Effects of residue changes in an antibody Fv designed against antitoxin HicB

The target was antitoxin HicB from Pseudomonadota, used as this sequence: MRYPIEVFWSEEDEGYIAVAPDLPGASAWGKTEAGAIKELRTAVELWIKAAKKVGNPIPKPSDRSDVNYSGKFLMRVPRRLHAELAHAAKSQGISLNQYVLYLLTKGHGERAKRAA

The starting Fv, numbered sequentially along its heavy (H:) and light (L:) chains, was: VH: QVQLVQSGAEVKKPGASVKVSCKGSGYRFIYFLIHWVRQAPGQRLEWIGEINPYHGLTKYNQKFKGRVTLTVDISASTAYMELSSLRSEDTAVYYCARGFSSLSYGIRIWGQGTLVTVSS VL: DVVMTQSPLSLPVTPGEPASISCRSSQSLLDSKGNNLLNWYLQKPGQSPQLLIYGASDRASGVPDRFSGSGSGTDFTLKISRVEAEDVGVYYCMQILHYPLTFGQGTKVEIK

Here is the predicted structure of the unmutated complex.
């Protein structure tokens, strides 16, 4: 699979940082943009290996047609719901964020079928 | 500005626990590892472990496994290190540091350190 | 665990003199790509460690040319061509290839 890559200059690291937005926790540094991308391949391999070891889902690469959206937004939920989601995620061995992503994807897909 | 800001100094009695916080700012917190390192007075730096903020997956120095717990609050961009069953030899400055998933570059961004003193 | 051994542990120098610090690893620090995963840090009194050298020989940005690193595999050297007053502190080597990550004992550099 091929994941979209972001490469940017970091003043604090005085070099280029490469990240894969679909794989949070996959990051690398290089003196050049190409060097950072090369090191990112190792980071992606490590990320996927870690996810497989604990049984976490591996995100599919994003479609370039959604480049105008970061894929990040903030929500505030009732405290009881937050606790219930956190417990459910823990019981399934995945992060809260991954569990919420699953629920949003499932719910959105069901709504889209009804509207069709 | 990328920075890591740690909680203040702590004084604890033997047998207690301590929880040190490390708040990251100026960067996308979930893309980078957080390492924890300590330094007892006059001693070398000692790596405690690391955590991936997204997965919550950890690697621990075996010397601390069973007493140390690394966690993250993604919404607060904050990592935590909890060390239990404290002994006098746990007196040290505790640092957090930001790492890349690929370690070829090294660790450049460090917190300011948190002094934990364990005394009767 | 990979043991990192520095020498000397104490290094008093006269300003303007060169300094040399040795670091030996109990295991090879060459990765499969041929990179030496060995860093050097300076810790000034009351401060967090600051990265000087990564990859055994590459200077971190902002580090003066008087600092240089060399070595491969298990034997590494940090050299300061002319020590200045601001170079006082404790120097650590750190290996980042093998878990757990480990540091040398430190070399205290001070002006005599």
């Amino acid at each position: 699979m091929r994941y979209p890559i972001e490469v940017f200059w970091s003043e604090e690291d005085e070099g280029y940082i490469a990240v894969a937005p679909d794989l949070p926790g996959a990051s690398a540094w290089g003196k050049t943009e190409a060097g950072a991308i090369k090191e990112l391949r190792t980071a992606v391999e490590l990320w996927i290996k870690a996810a497989k070891k604990v049984g976490n889902p591996i995100p599919k690469p994003s479609d370039r047609s959604d480049v105008n959206y970061s894929g990040k937004f903030l929500m505030r939920v009732p405290r009881r719901l937050h606790a219930e989601l956190a417990h459910a995620a823990k019981s399934q061995g995945i992060s809260l964020n991954q569990y919420v992503l699953y629920l949003l994807t499932k719910g959105h897909g069901e709504r889209a079928k009804r509207a069709a | 500005q990328v920075q890591l800001v740690q909680s203040g100094a702590e004084v604890k009695k033997p047998g207690a626990s301590v929880k040190v916080s490390c708040k990251g700012s100026g960067y996308r917190f979930i893309y980078f590892l957080i390492h924890w390192v300590r330094q007892a007075p006059g001693q070398r730096l000692e790596w405690i472990g690391e955590i991936n903020p997204y997965h919550g997956l950890t690697k621990y120095n075996q010397k601390f496994k069973g007493r140390v717990t690394l966690t993250v609050d993604i919404s607060a961009s904050t990592a935590y290190m909890e060390l239990s069953s404290l002994r006098s030899e746990d007196t040290a400055v505790y640092y957090c540091a930001r790492g890349f998933s690929s370690l070829s570059y090294g660790i450049r961004i460090w917190g300011q350190g948190t002094l934990v003193t364990v005394s009767s | 665990d990979v043991v990192m051994t520095q020498s000397p542990l104490s290094l008093p120098v006269t300003p303007g003199e060169p300094a040399s610090i040795s670091c030996r690893s109990s295991q090879s620090l060459l990765d499969s790509k041929g990179n030496n995963l060995l860093n050097w840090y300076l810790q000034k009194p009351g401060q967090s460690p600051q990265l000087l050298i990564y990859g055994a020989s590459d200077r971190a940005s902002g580090v003066p040319d008087r600092f240089s690193g060399s070595g491969s595999g298990t034997d590494f050297t940090l050299k300061i061509s002319r020590v200045e007053a601001e170079d006082v502190g404790v120097y650590y080597c750190m290996q980042i290839l093998h878990y757990p990550l480990t540091f040398g004992q430190g070399t205290k550099v001070e002006i005599k």

All structures and outcomes came from computation, with effects judged by interface scores, and none was measured experimentally.

The first candidate carried H:Arg98Leu in CDR-H3, where the arginine formed a salt bridge with Asp13 in a target loop. It was inferior by the score to the starting design, which remained the reference (the best design so far). The leucine could not be placed reliably in the model, but an uncharged side chain cannot form the salt bridge, and this probably explained the loss.

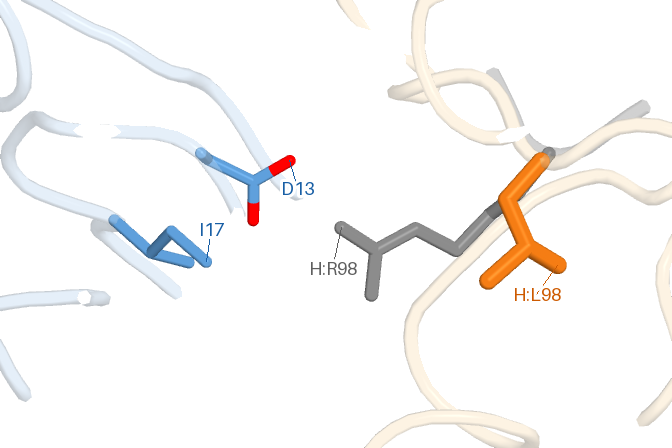
H:Arg98Leu beside target Asp13 and Ile17, with the old side chain in gray, the new one in orange and target residues in blue. Dashes in these pictures mark polar contacts in a single prediction; the text counts only contacts that most of the models share.

The next candidate combined H:Phe100Thr/H:Tyr105Val in CDR-H3. The phenylalanine lay against the target strand residues Ile17, Ser27, Ala28 and Trp29, while the tyrosine touched Trp29 and hydrogen-bonded to the Asp13 backbone. Predicted binding was about the same, and the pair was not kept. H:Thr100 reached only Ser27 and Ala28, H:Val105 retained only the Trp29 contact, and H:Leu57 lost its packing against target Ala50 and Val54. The contacts did not explain why these losses were tolerated.

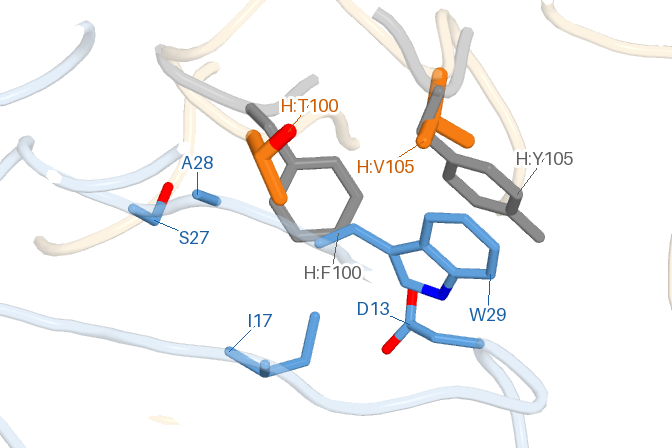
H:Phe100Thr/H:Tyr105Val with target Asp13, Ile17, Ser27, Ala28 and Trp29.

H:Tyr105Arg replaced only the tyrosine that contacted target Trp29 and the Asp13 backbone. By the score, this candidate was level with the reference, which stayed in place. The arginine preserved both interactions, although L:Ser61 lost its hydrogen bond to the backbone of target Glu14. Tyrosine, valine and arginine all reached Trp29, suggesting that this position did not require an aromatic ring.

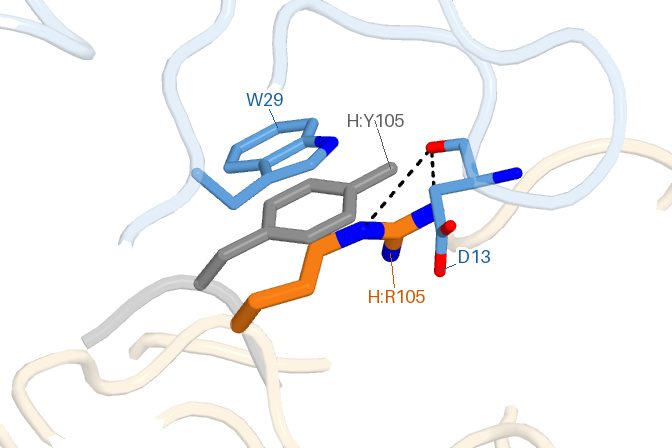
H:Tyr105Arg with target Asp13 and Trp29.

H:Phe100His/L:Lys33Thr changed the phenylalanine covering target Ile17, Ser27, Ala28 and Trp29, along with a CDR-L1 lysine that hydrogen-bonded to target Thr42. Predicted binding was weaker, and both changes were discarded. The model gave no reliable pose for either residue. A polar imidazole may suit this largely nonpolar surface poorly, or the shorter threonine may have missed Thr42. Neither could be singled out, especially as H:Thr100 had been tolerated in another pair.

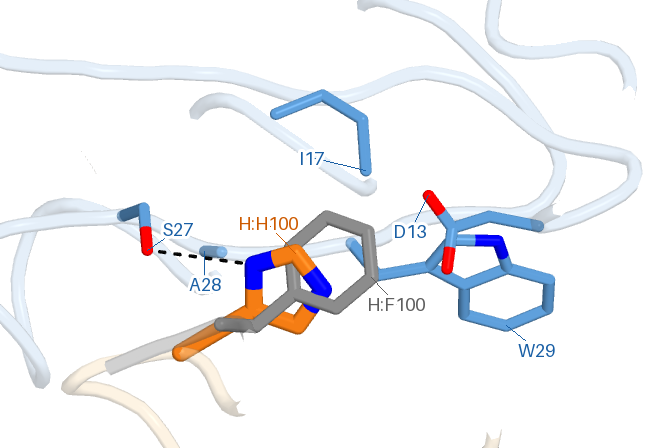
H:Phe100His with target Asp13, Ile17, Ser27, Ala28 and Trp29.

H:Ile107Phe altered a CDR-H3 residue that had no persistent contact with the target. Predicted binding was essentially unchanged, and the isoleucine was retained. The phenylalanine did not engage the target either, so its extra bulk probably added nothing to the interface.

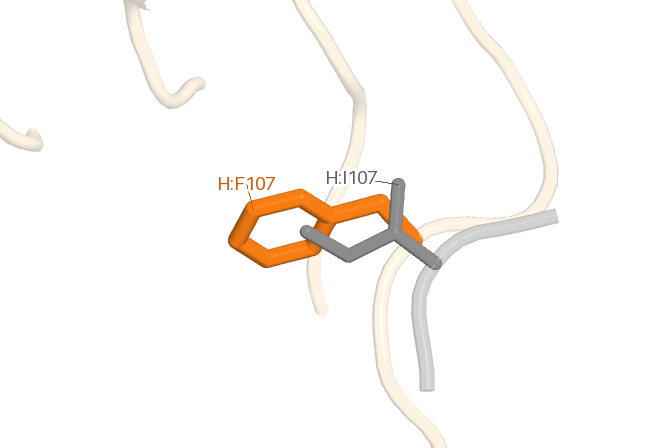
H:Ile107Phe, with no target residue near enough to be drawn.

H:Leu57Val/L:Asp58Gln changed the second CDR of each chain. The leucine rested on Ala50 and Val54 of a target helix, and the aspartate formed a salt bridge with target Lys31. The candidate scored comparably to the reference and was not carried forward. The shorter valine only grazed the helix, while the glutamine hydrogen-bonded to Lys31. A neutral polar partner may therefore suffice for that lysine, although neither change was examined alone.

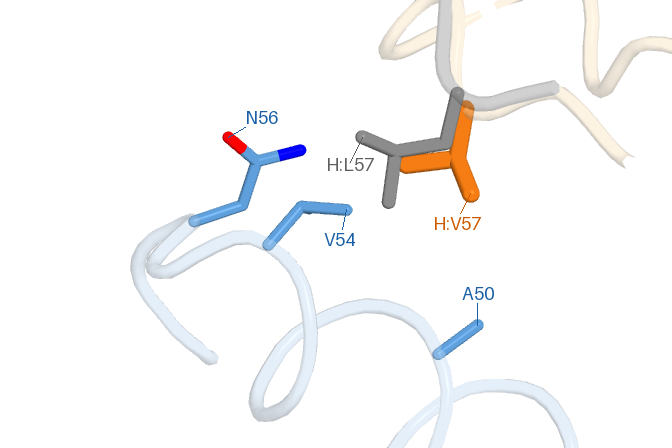
H:Leu57Val with target Ala50, Val54 and Asn56, the old binder superimposed on the new pose.

H:Arg98His returned to the arginine that paired with target Asp13. Predicted binding was weaker, so the arginine stayed. The model gave no dependable position for the histidine. Being shorter and mostly neutral, it would be a poor partner for the aspartate, and together with the leucine result this suggested a need for a long, positively charged side chain.

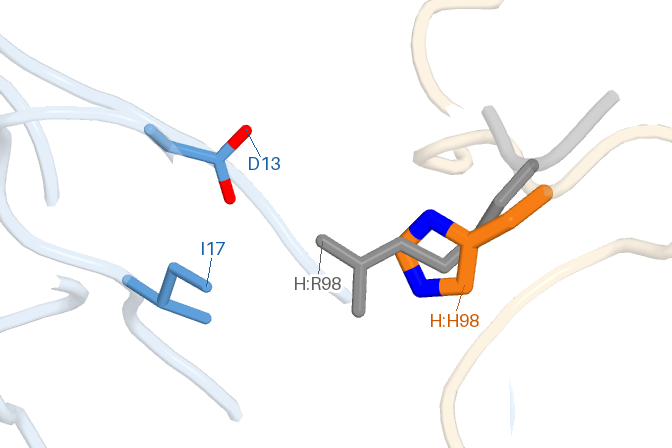
H:Arg98His with target Asp13 and Ile17.

H:Tyr31Trp enlarged an aromatic residue in CDR-H1. The tyrosine packed against target Val19, Pro21 and Pro24, hydrogen-bonded to the Pro21 backbone, and bonded through its own backbone to Ser27. The score did not separate this candidate from the reference, and the tyrosine was kept. Tryptophan maintained the packing and the Ser27 bond but not the hydrogen bond to Pro21. Covering the nonpolar patch thus seemed to matter more than the tyrosine hydroxyl.

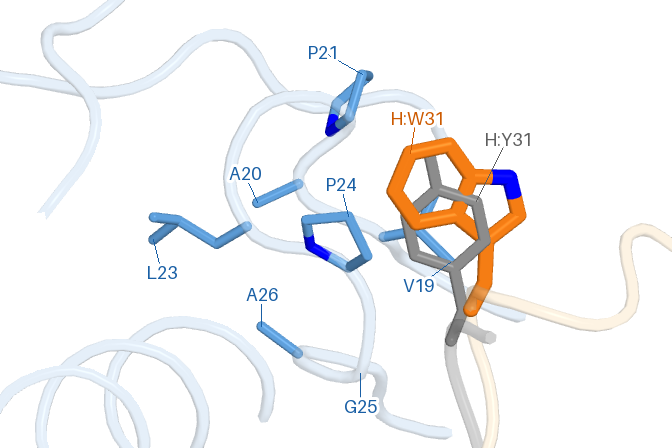
H:Tyr31Trp with target Val19, Pro21, Pro24 and their neighbours.

H:Tyr31Glu/H:Phe32Asn replaced both the tyrosine on target Val19, Pro21 and Pro24 and the adjacent phenylalanine, which touched Ile17 and Ser27. This candidate was inferior by the score and was dropped. Where the new residues lay was uncertain. Placing charged and polar groups on a largely nonpolar patch was a plausible cause, but the effect could not be assigned to either change.

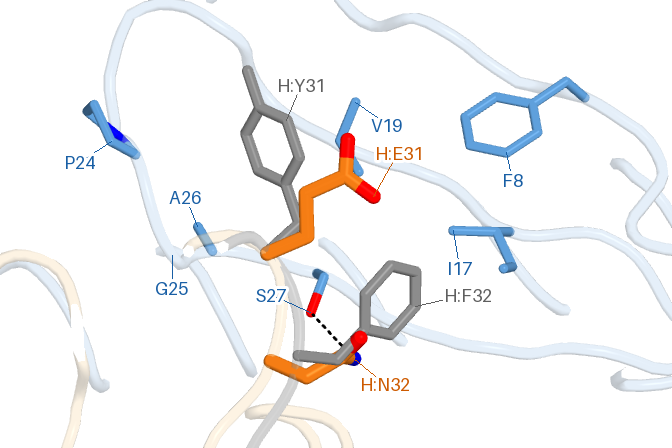
H:Tyr31Glu/H:Phe32Asn with target Phe8, Ile17, Val19, Pro24 and Ser27.

H:His55Gln changed a CDR-H2 histidine that leaned on Trp47 in the target helix. Predicted binding was stronger, and the candidate became the reference. The glutamine still packed against Trp47 and also hydrogen-bonded to its backbone. The flexible amide probably reached a backbone group that the more rigid ring could not.

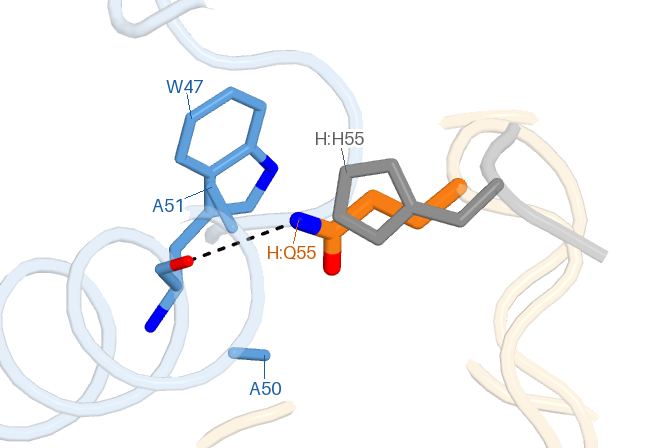
H:His55Gln with target Trp47, Ala50 and Ala51, the old binder superimposed on the new pose.

H:Leu57Ile/L:Leu101Phe altered the leucine resting on target Ala50 and Val54 and a CDR-L3 leucine that made no lasting target contact. The pair was superior by the score, and both changes entered the reference. The isoleucine touched the same helix residues, the phenylalanine did not engage the target, and H:Tyr105 lost its hydrogen bond to the Asp13 backbone. These contacts did not account for the gain. A closer fit of the branched isoleucine or altered packing within the Fv was possible, but neither change was isolated.

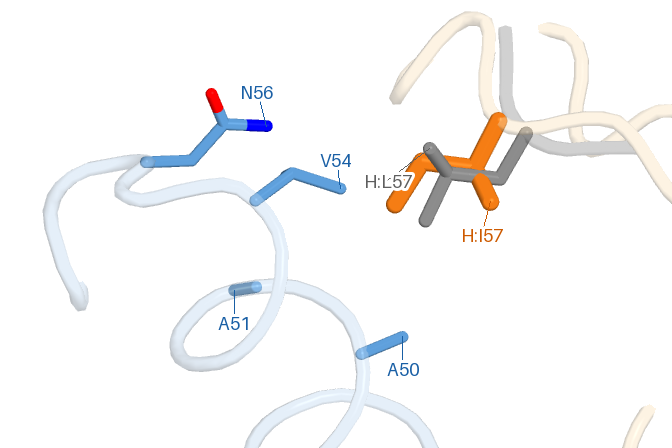
H:Leu57Ile with target Ala50, Ala51, Val54 and Asn56.

H:Pro53Thr replaced a CDR-H2 proline that had no consistent contact with the target. Stronger predicted binding made this candidate the new reference. The threonine also stayed clear of the target, but neighbouring H:Asn52 gained a hydrogen bond to the backbone of target Gly25. The H:Ser101 backbone also regained a bond to target Ser27 that had been present in the starting design. Removing the proline's constraint may have let the loop settle more favorably against the target.

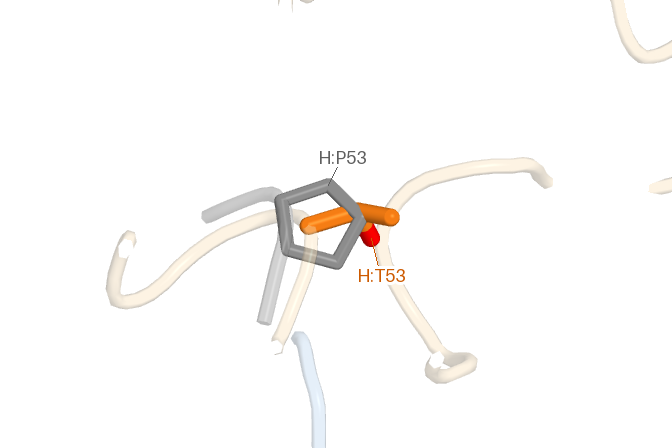
H:Pro53Thr, with no target residue close enough to be shown.

H:Tyr31Gln substituted an amide for the ring that covered target Val19, Pro21 and Pro24. Predicted binding was far weaker, and the reference stood. The glutamine kept the Val19 contact and the backbone bond to Ser27 but lost both prolines, and the bonds just gained by H:Asn52 and H:Ser101 disappeared. Given that tryptophan was tolerated and the glutamate-containing pair was not, a large aromatic face here probably anchored the surrounding interface.

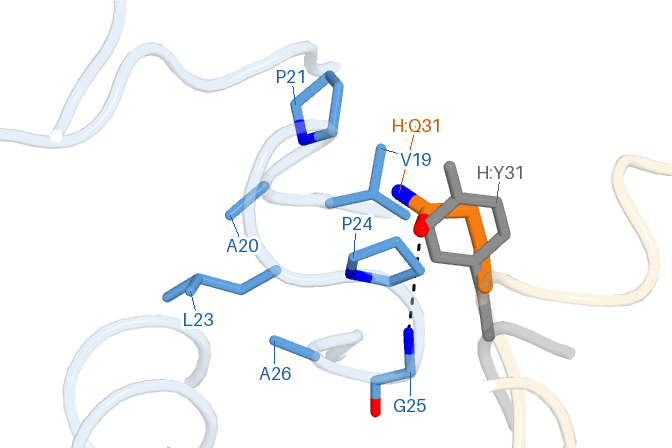
H:Tyr31Gln with target Val19, Pro21, Pro24, Gly25 and their neighbours.

H:Gly99Ser added a side chain at a CDR-H3 position that only brushed target Ser27. By the score this candidate was superior, and it replaced the reference. The serine made no sustained target contact, H:Phe32 largely withdrew from target Ile17 and Ser27, and the H:Val2 backbone lost its hydrogen bond to target Glu12. The contacts offered no reason for the improvement, although replacing glycine may have stiffened the loop.

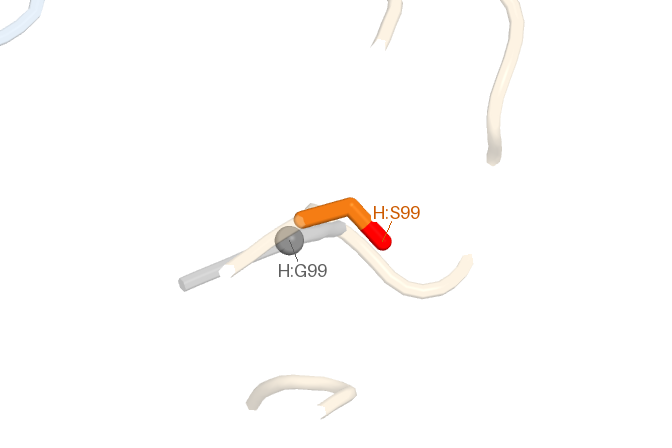
H:Gly99Ser, with no target residue near enough to appear.

H:Phe32Glu changed the phenylalanine that by then only grazed target Ile17 and Ser27. The candidate proved inferior by the score and was not adopted. The glutamate found no stable partner on the target. H:Arg98 lost its salt bridge with target Asp13, H:Arg28 switched from target Glu6 to Asp13, and H:Val2 recovered its bond to Glu12. A negative charge near this acidic surface probably disturbed the pairing of both arginines.

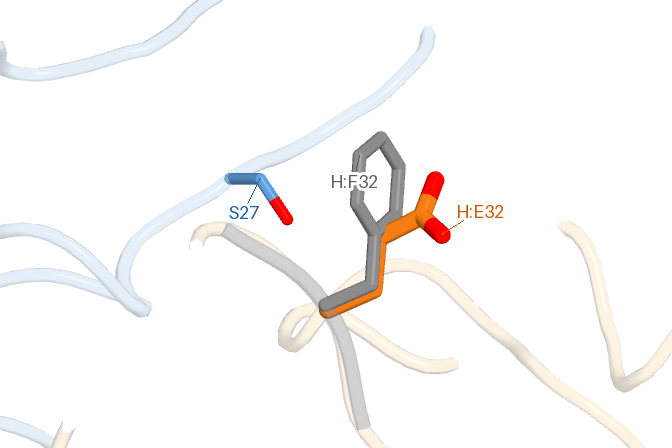
H:Phe32Glu with target Ser27, the old binder superimposed on the new pose.

The best design overall carried H:Pro53Thr/H:His55Gln/H:Leu57Ile/H:Gly99Ser/L:Leu101Phe. It was far superior to the starting design by the score, and its interface was predicted with confidence. Its sequence was: VH: QVQLVQSGAEVKKPGASVKVSCKGSGYRFIYFLIHWVRQAPGQRLEWIGEINTYQGITKYNQKFKGRVTLTVDISASTAYMELSSLRSEDTAVYYCARSFSSLSYGIRIWGQGTLVTVSS VL: DVVMTQSPLSLPVTPGEPASISCRSSQSLLDSKGNNLLNWYLQKPGQSPQLLIYGASDRASGVPDRFSGSGSGTDFTLKISRVEAEDVGVYYCMQILHYPFTFGQGTKVEIK

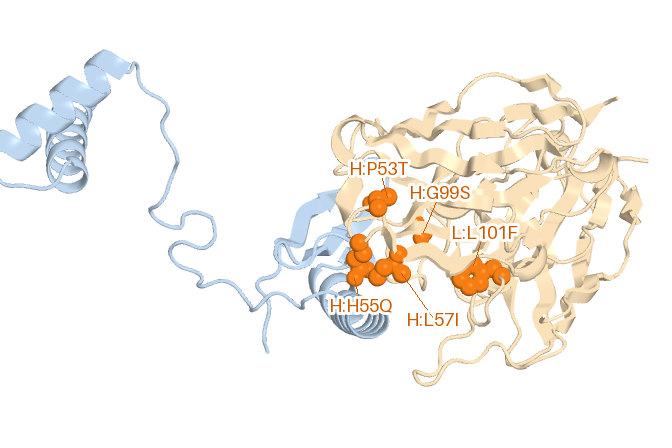
The final complex, with the target in pale blue, the binder in pale orange and the side chains that differ from the start as orange spheres.

Overall, the predictions favored an interface carried mainly by the heavy chain. Its clearest requirements were a large aromatic residue at H:31 over target Val19, Pro21 and Pro24, and an arginine at H:98 opposite Asp13. Along the target helix, they favored glutamine at H:55 on Trp47, and a branched nonpolar residue at H:57 suited Ala50 and Val54. H:Ser101, H:Ser102 and H:Ser104 supplied hydrogen bonds to target Gly25, Ser27 and Glu39 but were never varied. H:Phe100 covered the target strands, although the evidence for its necessity was mixed, and H:105 accepted varied side chains. Threonine at H:53 and serine at H:99 improved predicted binding without direct contact. The predictions disfavored leucine or histidine at H:98, a nonaromatic polar residue at H:31, a negative charge at H:32, and the combination H:Phe100His/L:Lys33Thr.